The target is an ASCH domain-containing protein from Gemmobacter sp.

Target sequence: MMVAYSFKQRFAAQIADGSKAQTVRAPRRRHARPGEMIQLYAGMRSSNCVRIAPDALCTSVEPITIVFNSEGMIVGIWIDGAMVEDMDRFALADGFESLAAMSEFWATSHGLSREFRGVLVRWVPVIRVQQ

Starting nanobody, numbered sequentially along the chain: DVQLVESGGGLVQPGGSLRLSCAASGRIYRPLASGWFRQAPGKAREFVVAIAGSRTYHDAVSLEGRFTISRDNAKNTVYLQINSLRPEDTAVYYCASIFEEYDEDDDEYKRHIYWGQGTLVTVSS

This is the structural model for those sequences.
């Protein structure tokens, strides 16, 4: 059974070209597992639901904790208990132009909180290479 | 139909090296992506490395440079070079390849993943 992930339109181009190949998600009954194919959509709950990239190969699903200061800025990220040293690089990999932009997105999308616990899903984009 | 067959596993001492092979047979086009996963006893399957197009993708831990994927398109074979072997590398190693196949019922191309049967790598002191 193939798990699907829905994305805000702002990420569609980056997912389509493979420059974003990960997502941070809340816990749910079933996330993908390494080796499973995943579907990538925009607008999954609406009549405008579209496939934004070909099915991809899930490579990891790891626990992630993101910690915020009182102003909503990200001050720490832990993946499977290991602290992320270069949070700016993480933000870029997650589809943001900066850690500050990622922090603003989280505040707007998930409200202000001190801590988020969930999973980091990563995949290999399987995009046909043009010559 | 596509078949993938891994070979090259065996018993090695810590610090040694192995090269695993994954040969594809059948009437196939060049795969869109190929990769290696492993599963240690009592543990979940985990990703090691993949190649898709001209790019390689590594598990965050394997970024230490001990695992290198390569392919020989003329032989329809993908390789995994494992260096500086450690006891925790003991696992069954599986190759996987993704192909695009025409689905006549839906009149569209669909992607399918094929798996080999696995090859055992044992690292013991």
């Amino acid at each position: 059974m193939m798990v699907a992930y829905s994305f805000k339109q702002r990420f569609a181009a980056q997912i389509a070209d493979g420059s974003k190949a990960q997502t941070v998600r809340a816990p749910r009954r079933r996330h993908a597992r390494p080796g499973e194919m995943i579907q990538l959509y925009a607008g999954m709950r609406s009549s405008n639901c579209v496939r934004i990239a070909p099915d991809a190969l899930c490579t990891s699903v790891e626990p992630i904790t993101i910690v915020f200061n009182s102003e909503g800025m990200i001050v720490g990220i832990w993946i499977d208990g290991a602290m992320v040293e270069d949070m700016d690089r993480f933000a870029l990999a997650d589809g943001f132009e900066s850690l500050a932009a990622m922090s603003e997105f989280w505040a707007t999308s998930h409200g202000l909180s001190r801590e988020f616990r969930g999973v980091l899903v990563r995949w290999v984009p399987v995009i046909r290479v043009q010559q | 139909d596509v078949q993938l067959v891994e070979s090259g596993g065996g018993l090695v001492q810590p610090g040694g090296s192995l090269r695993l092979s994954c040969a594809a047979s059948g009437r196939i086009y060049r795969p869109l992506a190929s990769g290696w996963f492993r599963q240690a006893p009592g543990k979940a399957r985990e990703f090691v490395v993949a190649i898709a197009g001209s790019r390689t993708y590594h598990d965050a831990v394997s970024l230490e440079g001990r695992f290198t994927i390569s392919r020989d398109n003329a032989k329809n074979t993908v390789y995994l070079q494992i260096n500086s072997l450690r006891p925790e590398d003991t696992a069954v190693y599986y190759c996987a390849s993704i192909f695009e196949e025409y689905d006549e019922d839906d009149d569209e191309y669909k992607r399918h993943i094929y798996w080999g049967q696995g090859t055992l790598v044992t690292v013991s002191s």

All structures and effects on binding described here come from computer prediction, not laboratory measurement.

Round 1 changes the binder's leucine 32 to serine, alanine 33 to glycine and tyrosine 57 to asparagine. Leu32 and Ala33, in CDR1, rest against the target's Val126, while Tyr57, in CDR2, covers its Val124 and Pro125. How do these mutations change predicted affinity? They probably lower it sharply, and the model cannot place the binder with confidence. Each one strips nonpolar surface from a hydrophobic contact, a likely cause, though their separate effects are unknown.

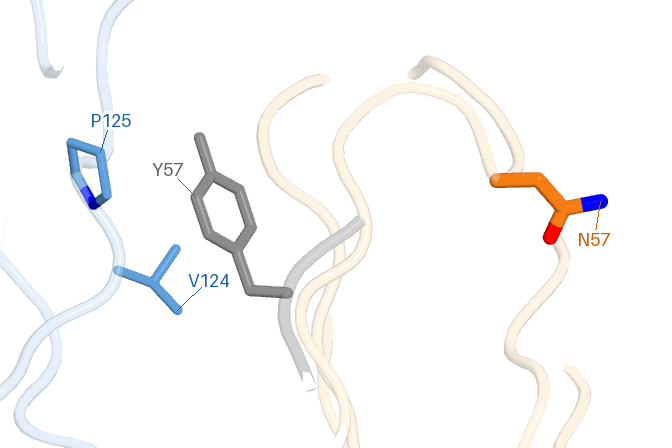
Tyrosine 57 to asparagine, laid onto the earlier pose near target Val124 and Pro125, with the old side chain gray, the new one orange and the target's residues blue. The close-ups each come from a single predicted structure, whose polar contacts are dashed; the text counts only contacts that most of the models share.

Round 2, again from the starting design, changes leucine 32 to histidine, tyrosine 57 to aspartate and arginine 111 to lysine. The first two sit on the target's Val124 to Val126 stretch. Arg111, in CDR3, lies against target Pro54 and Val126 and hydrogen-bonds to the Val126 backbone. Does this set reduce predicted affinity? Yes, greatly, and no reliable pose emerges. Aspartate may be costly to bury against valine and proline, and lysine keeps arginine's charge without its flat hydrogen-bonding group.

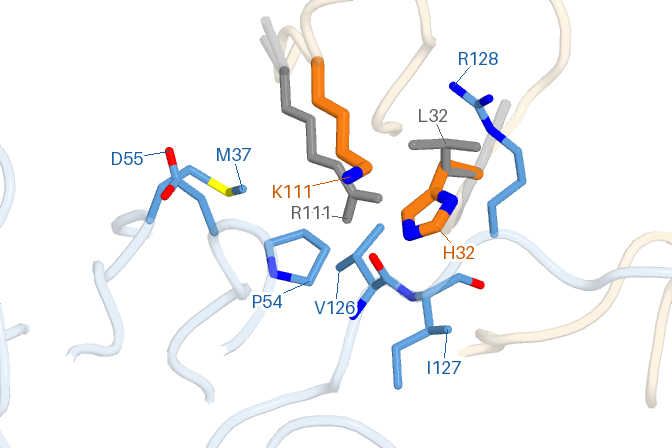
Arginine 111 to lysine and leucine 32 to histidine, laid onto the earlier pose near target Pro54, Val126 and Arg128.

Round 3 changes alanine 33 to valine and tyrosine 57 to phenylalanine, at the positions touching target Val126 and target Val124 and Pro125, respectively. Is the pair expected to hurt binding? No, it is predicted to help, and this variant becomes the running best. Phe57 keeps the tyrosine's contacts, while Val33 only grazes the target's Leu57. The ring apparently needs no hydroxyl, and a more hydrophobic face may suit this patch, but neither mutation can claim the gain alone.

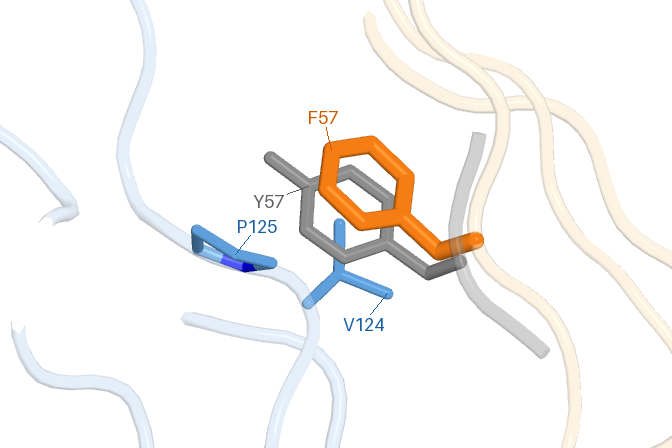
Tyrosine 57 to phenylalanine, with target Val124 and Pro125.

Round 4 changes valine 33 to tyrosine and arginine 111 to tyrosine. In the running best, Val33 brushes target Leu57, and Arg111 touches target Pro54 and hydrogen-bonds to the backbone of target Asp55. With both mutations, would the modelled complex be more or less stable? Less stable, so neither is kept. Tyr33 meets target Leu57 and Val126 and hydrogen-bonds to the Leu57 backbone. Tyr111 lies on target Pro54 and Asp55 and hydrogen-bonds to Arg128. The binder's Phe47 and Ala50 reach target Val124, but its Ile98 loses target Leu57. The bulky ring at 33 may displace Ile98, although the contacts do not clearly explain the decline.

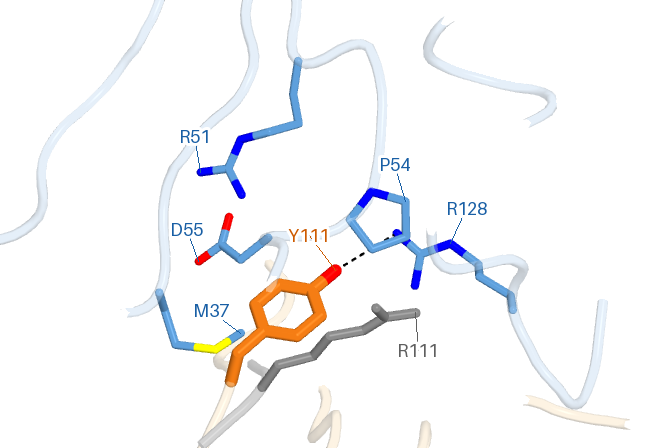
Arginine 111 to tyrosine, with target Pro54, Asp55 and Arg128.

Round 5 changes phenylalanine 57 to aspartate and arginine 111 to valine. The ring covers target Val124 and Pro125, and the arginine reaches target Pro54 and Asp55. Is this variant predicted to be at least as good as the running best? No, it falls far short and has no dependable pose. As in round 2, a charge replaces a ring on a nonpolar surface, which makes Asp57 a suspect without clearing Val111.

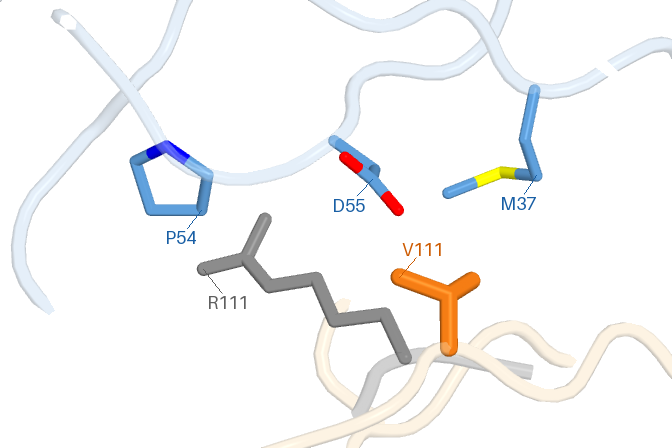
Arginine 111 to valine, laid onto the earlier pose near target Met37, Pro54 and Asp55.

Round 6 changes only glutamate 100 to threonine. This CDR3 residue forms a salt bridge with target Arg128 in the starting design but has no lasting target contact in the running best. Could the mutation give a tighter hold? No, the predicted hold is looser, and Glu100 stays. Thr100 makes no lasting contact either, so direct contacts offer no explanation. The lost negative charge may matter at a distance.

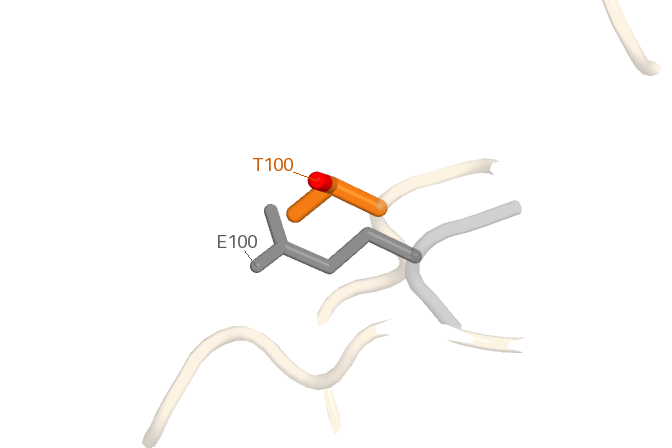
Glutamate 100 to threonine, with no target residue close enough to be drawn.

Round 7 changes alanine 52 to isoleucine and isoleucine 98 to histidine. Ala52, in CDR2, just reaches target Ile127, and Ile98, in CDR3, nestles against target Met37 and Leu57. What happens to predicted affinity? It probably drops steeply, and the model finds no convincing placement. A polar histidine ring seems a poor partner for methionine and leucine, though the larger residue at 52 could also interfere.

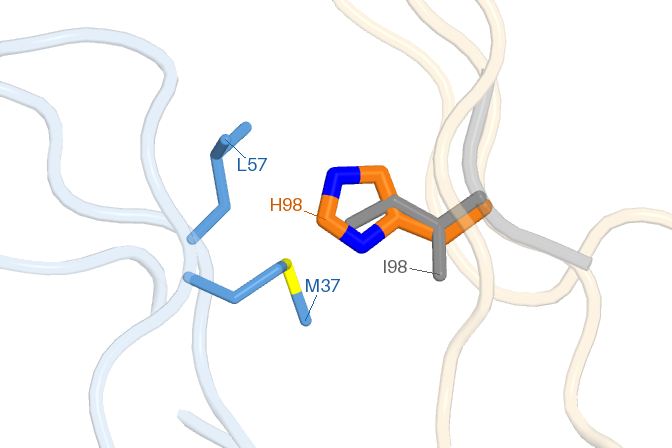
Isoleucine 98 to histidine, with target Met37 and Leu57.

Round 8 changes isoleucine 98 to threonine by itself, at the same contact with target Met37 and Leu57. Does that weaken predicted binding? Yes, by a large margin. Thr98 keeps Met37 but loses Leu57. Threonine is branched like isoleucine, yet shorter and polar, so the result suggests that this site needs isoleucine's hydrophobic bulk and shape.

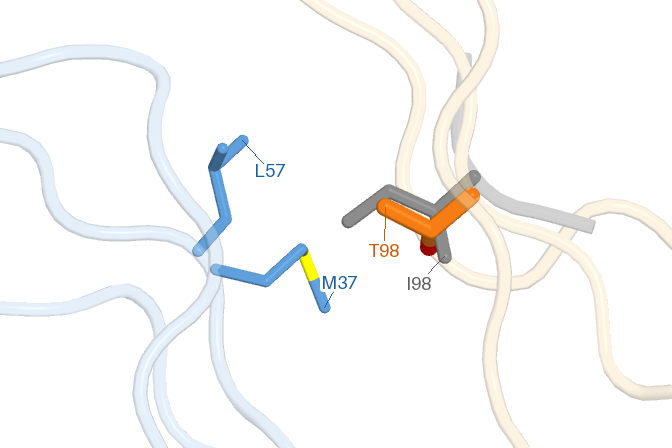
Isoleucine 98 to threonine, with target Met37 and Leu57.

Round 9 changes arginine 111 to aspartate, replacing the side chain that touches target Pro54 and bonds to the Asp55 backbone. Does binding suffer in the model? No, it improves, and Asp111 enters the running best. The aspartate forms a salt bridge with target Arg128. Elsewhere, the binder's Arg55 gains a hydrogen bond to the backbone of target Gly18, and its Ile98 slips off target Leu57. A likely reason for the gain is that a positive charge near Arg128 gives way to a group that can pair with it.

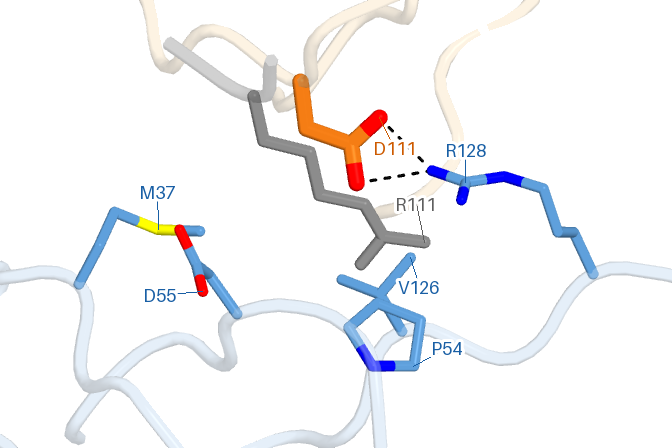
Arginine 111 to aspartate, with target Pro54, Asp55 and Arg128.

Round 10 changes phenylalanine 57 to aspartate, isoleucine 98 to methionine and isoleucine 113 to threonine. Phe57 covers target Val124 and Pro125, Ile98 now touches target Met37 and Val126, and Ile113, in CDR3, also leans on Met37. Would the predicted complex gain or lose stability? It would lose a great deal, with no trustworthy pose. Two hydrophobic positions turn polar and a third becomes more flexible, so the damage could come from several places.

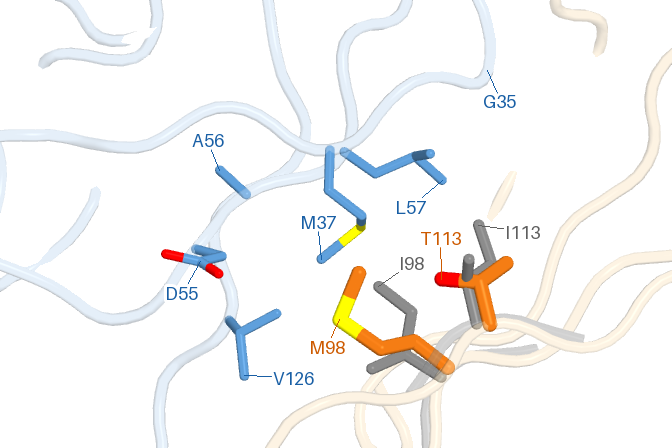
Isoleucine 98 to methionine and isoleucine 113 to threonine, laid onto the earlier pose near target Met37, Leu57 and Val126.

Round 11 changes leucine 32 to valine, alanine 50 to isoleucine and isoleucine 98 to alanine. Leu32 contacts target Val126 and Arg128, Ala50 in CDR2 skims target Val124, and Ile98 sits on target Met37 and Val126. Does this variant at least match the running best in predicted binding? No, it ends up far behind, and its placement is uncertain. All three positions stay nonpolar, so fit probably matters as well as hydrophobicity. Ala98 could leave a gap, consistent with round 8, although the other mutations may contribute.

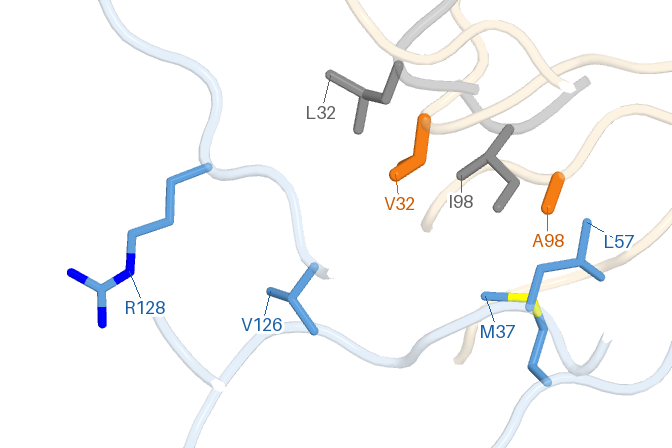
Isoleucine 98 to alanine and leucine 32 to valine, with target Met37, Leu57, Val126 and Arg128.

Round 12 changes glutamate 101 to serine and aspartate 111 to tyrosine, both in CDR3. Glu101 has no persistent target contact, while Asp111 pairs with target Arg128. Could these mutations tighten the binder's hold? Yes, the predicted hold is tighter, making this the running best. Ser101 stays off the target, and Tyr111 spreads across its Pro54, Asp55 and Val126. The binder's Ile98 regains target Leu57, and its Tyr109 settles against Arg128. Broader packing may outweigh the lost salt bridge, though Ser101 could share the credit. Tyr111 also appears in round 4, which hints that Tyr33 is the problem there, but the surrounding sequence differs.

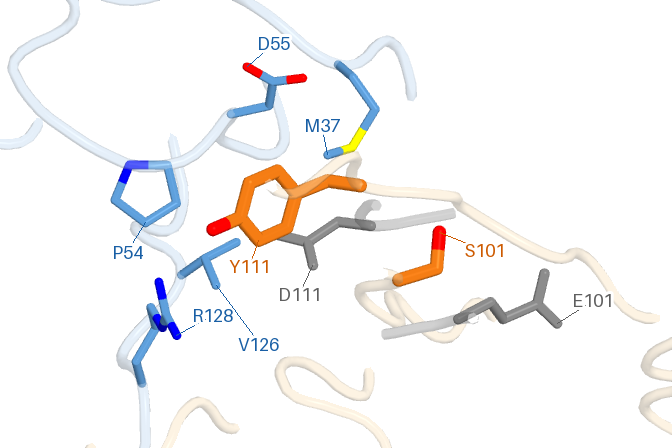
Aspartate 111 to tyrosine and glutamate 101 to serine, with target Pro54, Asp55, Val126 and Arg128.

Round 13 changes glutamate 100 to threonine in this new setting, where Glu100 forms a salt bridge with target Arg128. How does predicted affinity respond? It probably falls, so the mutation is dropped. Thr100 finds no stable partner, and the binder's Tyr111 loses touch with target Asp55. The missing salt bridge is a plausible cause, although the similar result in round 6 suggests that the glutamate contributes beyond that contact.

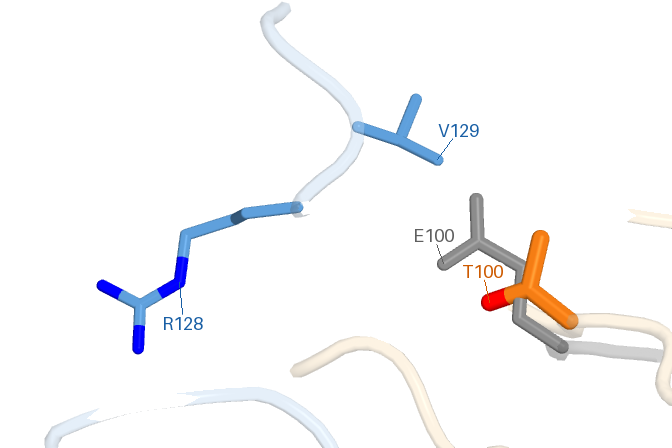
Glutamate 100 to threonine, with target Arg128 and Val129.

Round 14 changes arginine 30 to isoleucine, glutamate 100 to threonine and isoleucine 113 to leucine. Arg30, in CDR1, makes no regular target contact, Glu100 pairs with target Arg128, and Ile113 rests on target Met37. Does this combination reduce predicted affinity? Yes, and the running best stands. Leu113 keeps Met37, while Ile30 and Thr100 hold nothing steadily. The binder's Arg55, Ile98 and Tyr109 lose target Gly18, Val126 and Arg128, respectively. Thr100 could account for the decline, leaving the effects of the other two unclear.

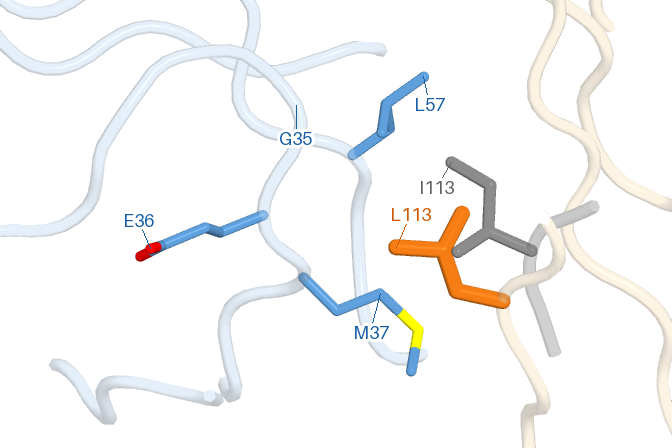
Isoleucine 113 to leucine, with target Gly35, Glu36, Met37 and Leu57.

Round 15 changes arginine 30 to isoleucine, proline 31 to isoleucine and glutamate 100 to threonine. Neither CDR1 residue consistently touches the target, and Glu100 pairs with its Arg128. Is this set expected to harm binding? No, it is predicted to help, and all three mutations are kept. Ile30 and Ile31 remain off the target, and Thr100 grazes its Val129. The binder's Tyr109 moves from target Arg128 to Val129, and Tyr111 hydrogen-bonds to the Val129 backbone. Leu32 lets go of target Val126, and Ile98 of target Leu57. Since Thr100 alone is unfavorable, the CDR1 pair appears to make the difference, perhaps because removing proline lets the loop adjust and the binder settle differently.

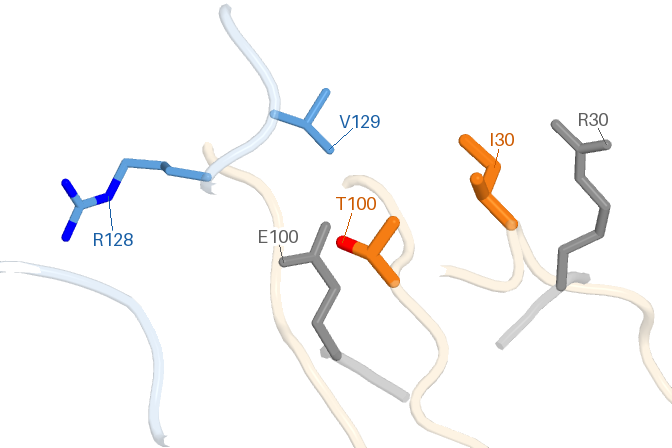
Glutamate 100 to threonine and arginine 30 to isoleucine, with target Arg128 and Val129.

The round 15 design is the best overall, with a confidently modelled interface and much better predicted binding than the start. It carries the new residues Ile30, Ile31, Val33, Phe57, Thr100, Ser101 and Tyr111.

Its sequence is: DVQLVESGGGLVQPGGSLRLSCAASGRIYIILVSGWFRQAPGKAREFVVAIAGSRTFHDAVSLEGRFTISRDNAKNTVYLQINSLRPEDTAVYYCASIFTSYDEDDDEYKYHIYWGQGTLVTVSS

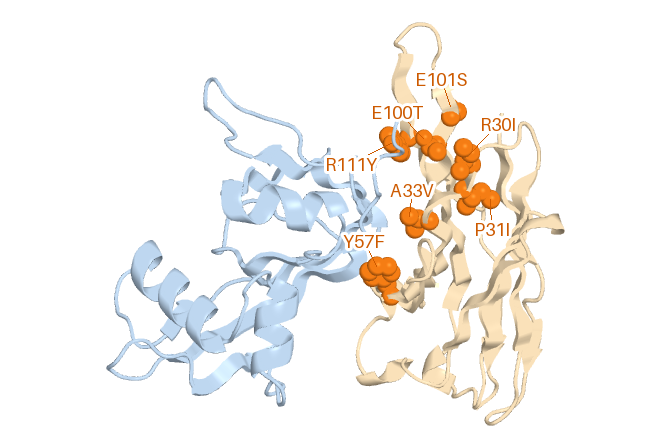
The whole final complex, with the target pale blue, the binder pale orange and the side chains that differ from the start shown as orange spheres.

For this target, the predictions favor a broad, mostly hydrophobic binder face. Isoleucine at 98 meets target Met37 and Val126, with Ile113 also on Met37. An aromatic ring at 57 covers target Val124 and Pro125, and a compact valine at 33 joins it on Val124. The framework positions, which no round varies, extend that face: Phe37 on target Pro34, Gly35 and Leu57, Phe47 on Thr59, and Trp115 on Gly35.

At the edges, the predictions prefer aspartate to arginine at 111, and the best design has a tyrosine there, lying on target Pro54 and Val126 and bonding to the Val129 backbone. The binder's Tyr109 covers target Val129 and Gln131, and its Arg55 bonds to the Gly18 backbone. Glutamate is favored over threonine at 100 unless isoleucines occupy both 30 and 31. The clearest thing to avoid is a smaller, polar residue at 98, where every replacement tried belongs to a much poorer design. Aspartate or asparagine at 57 and tyrosine at 33 also look unfavorable, though they appear only alongside other mutations.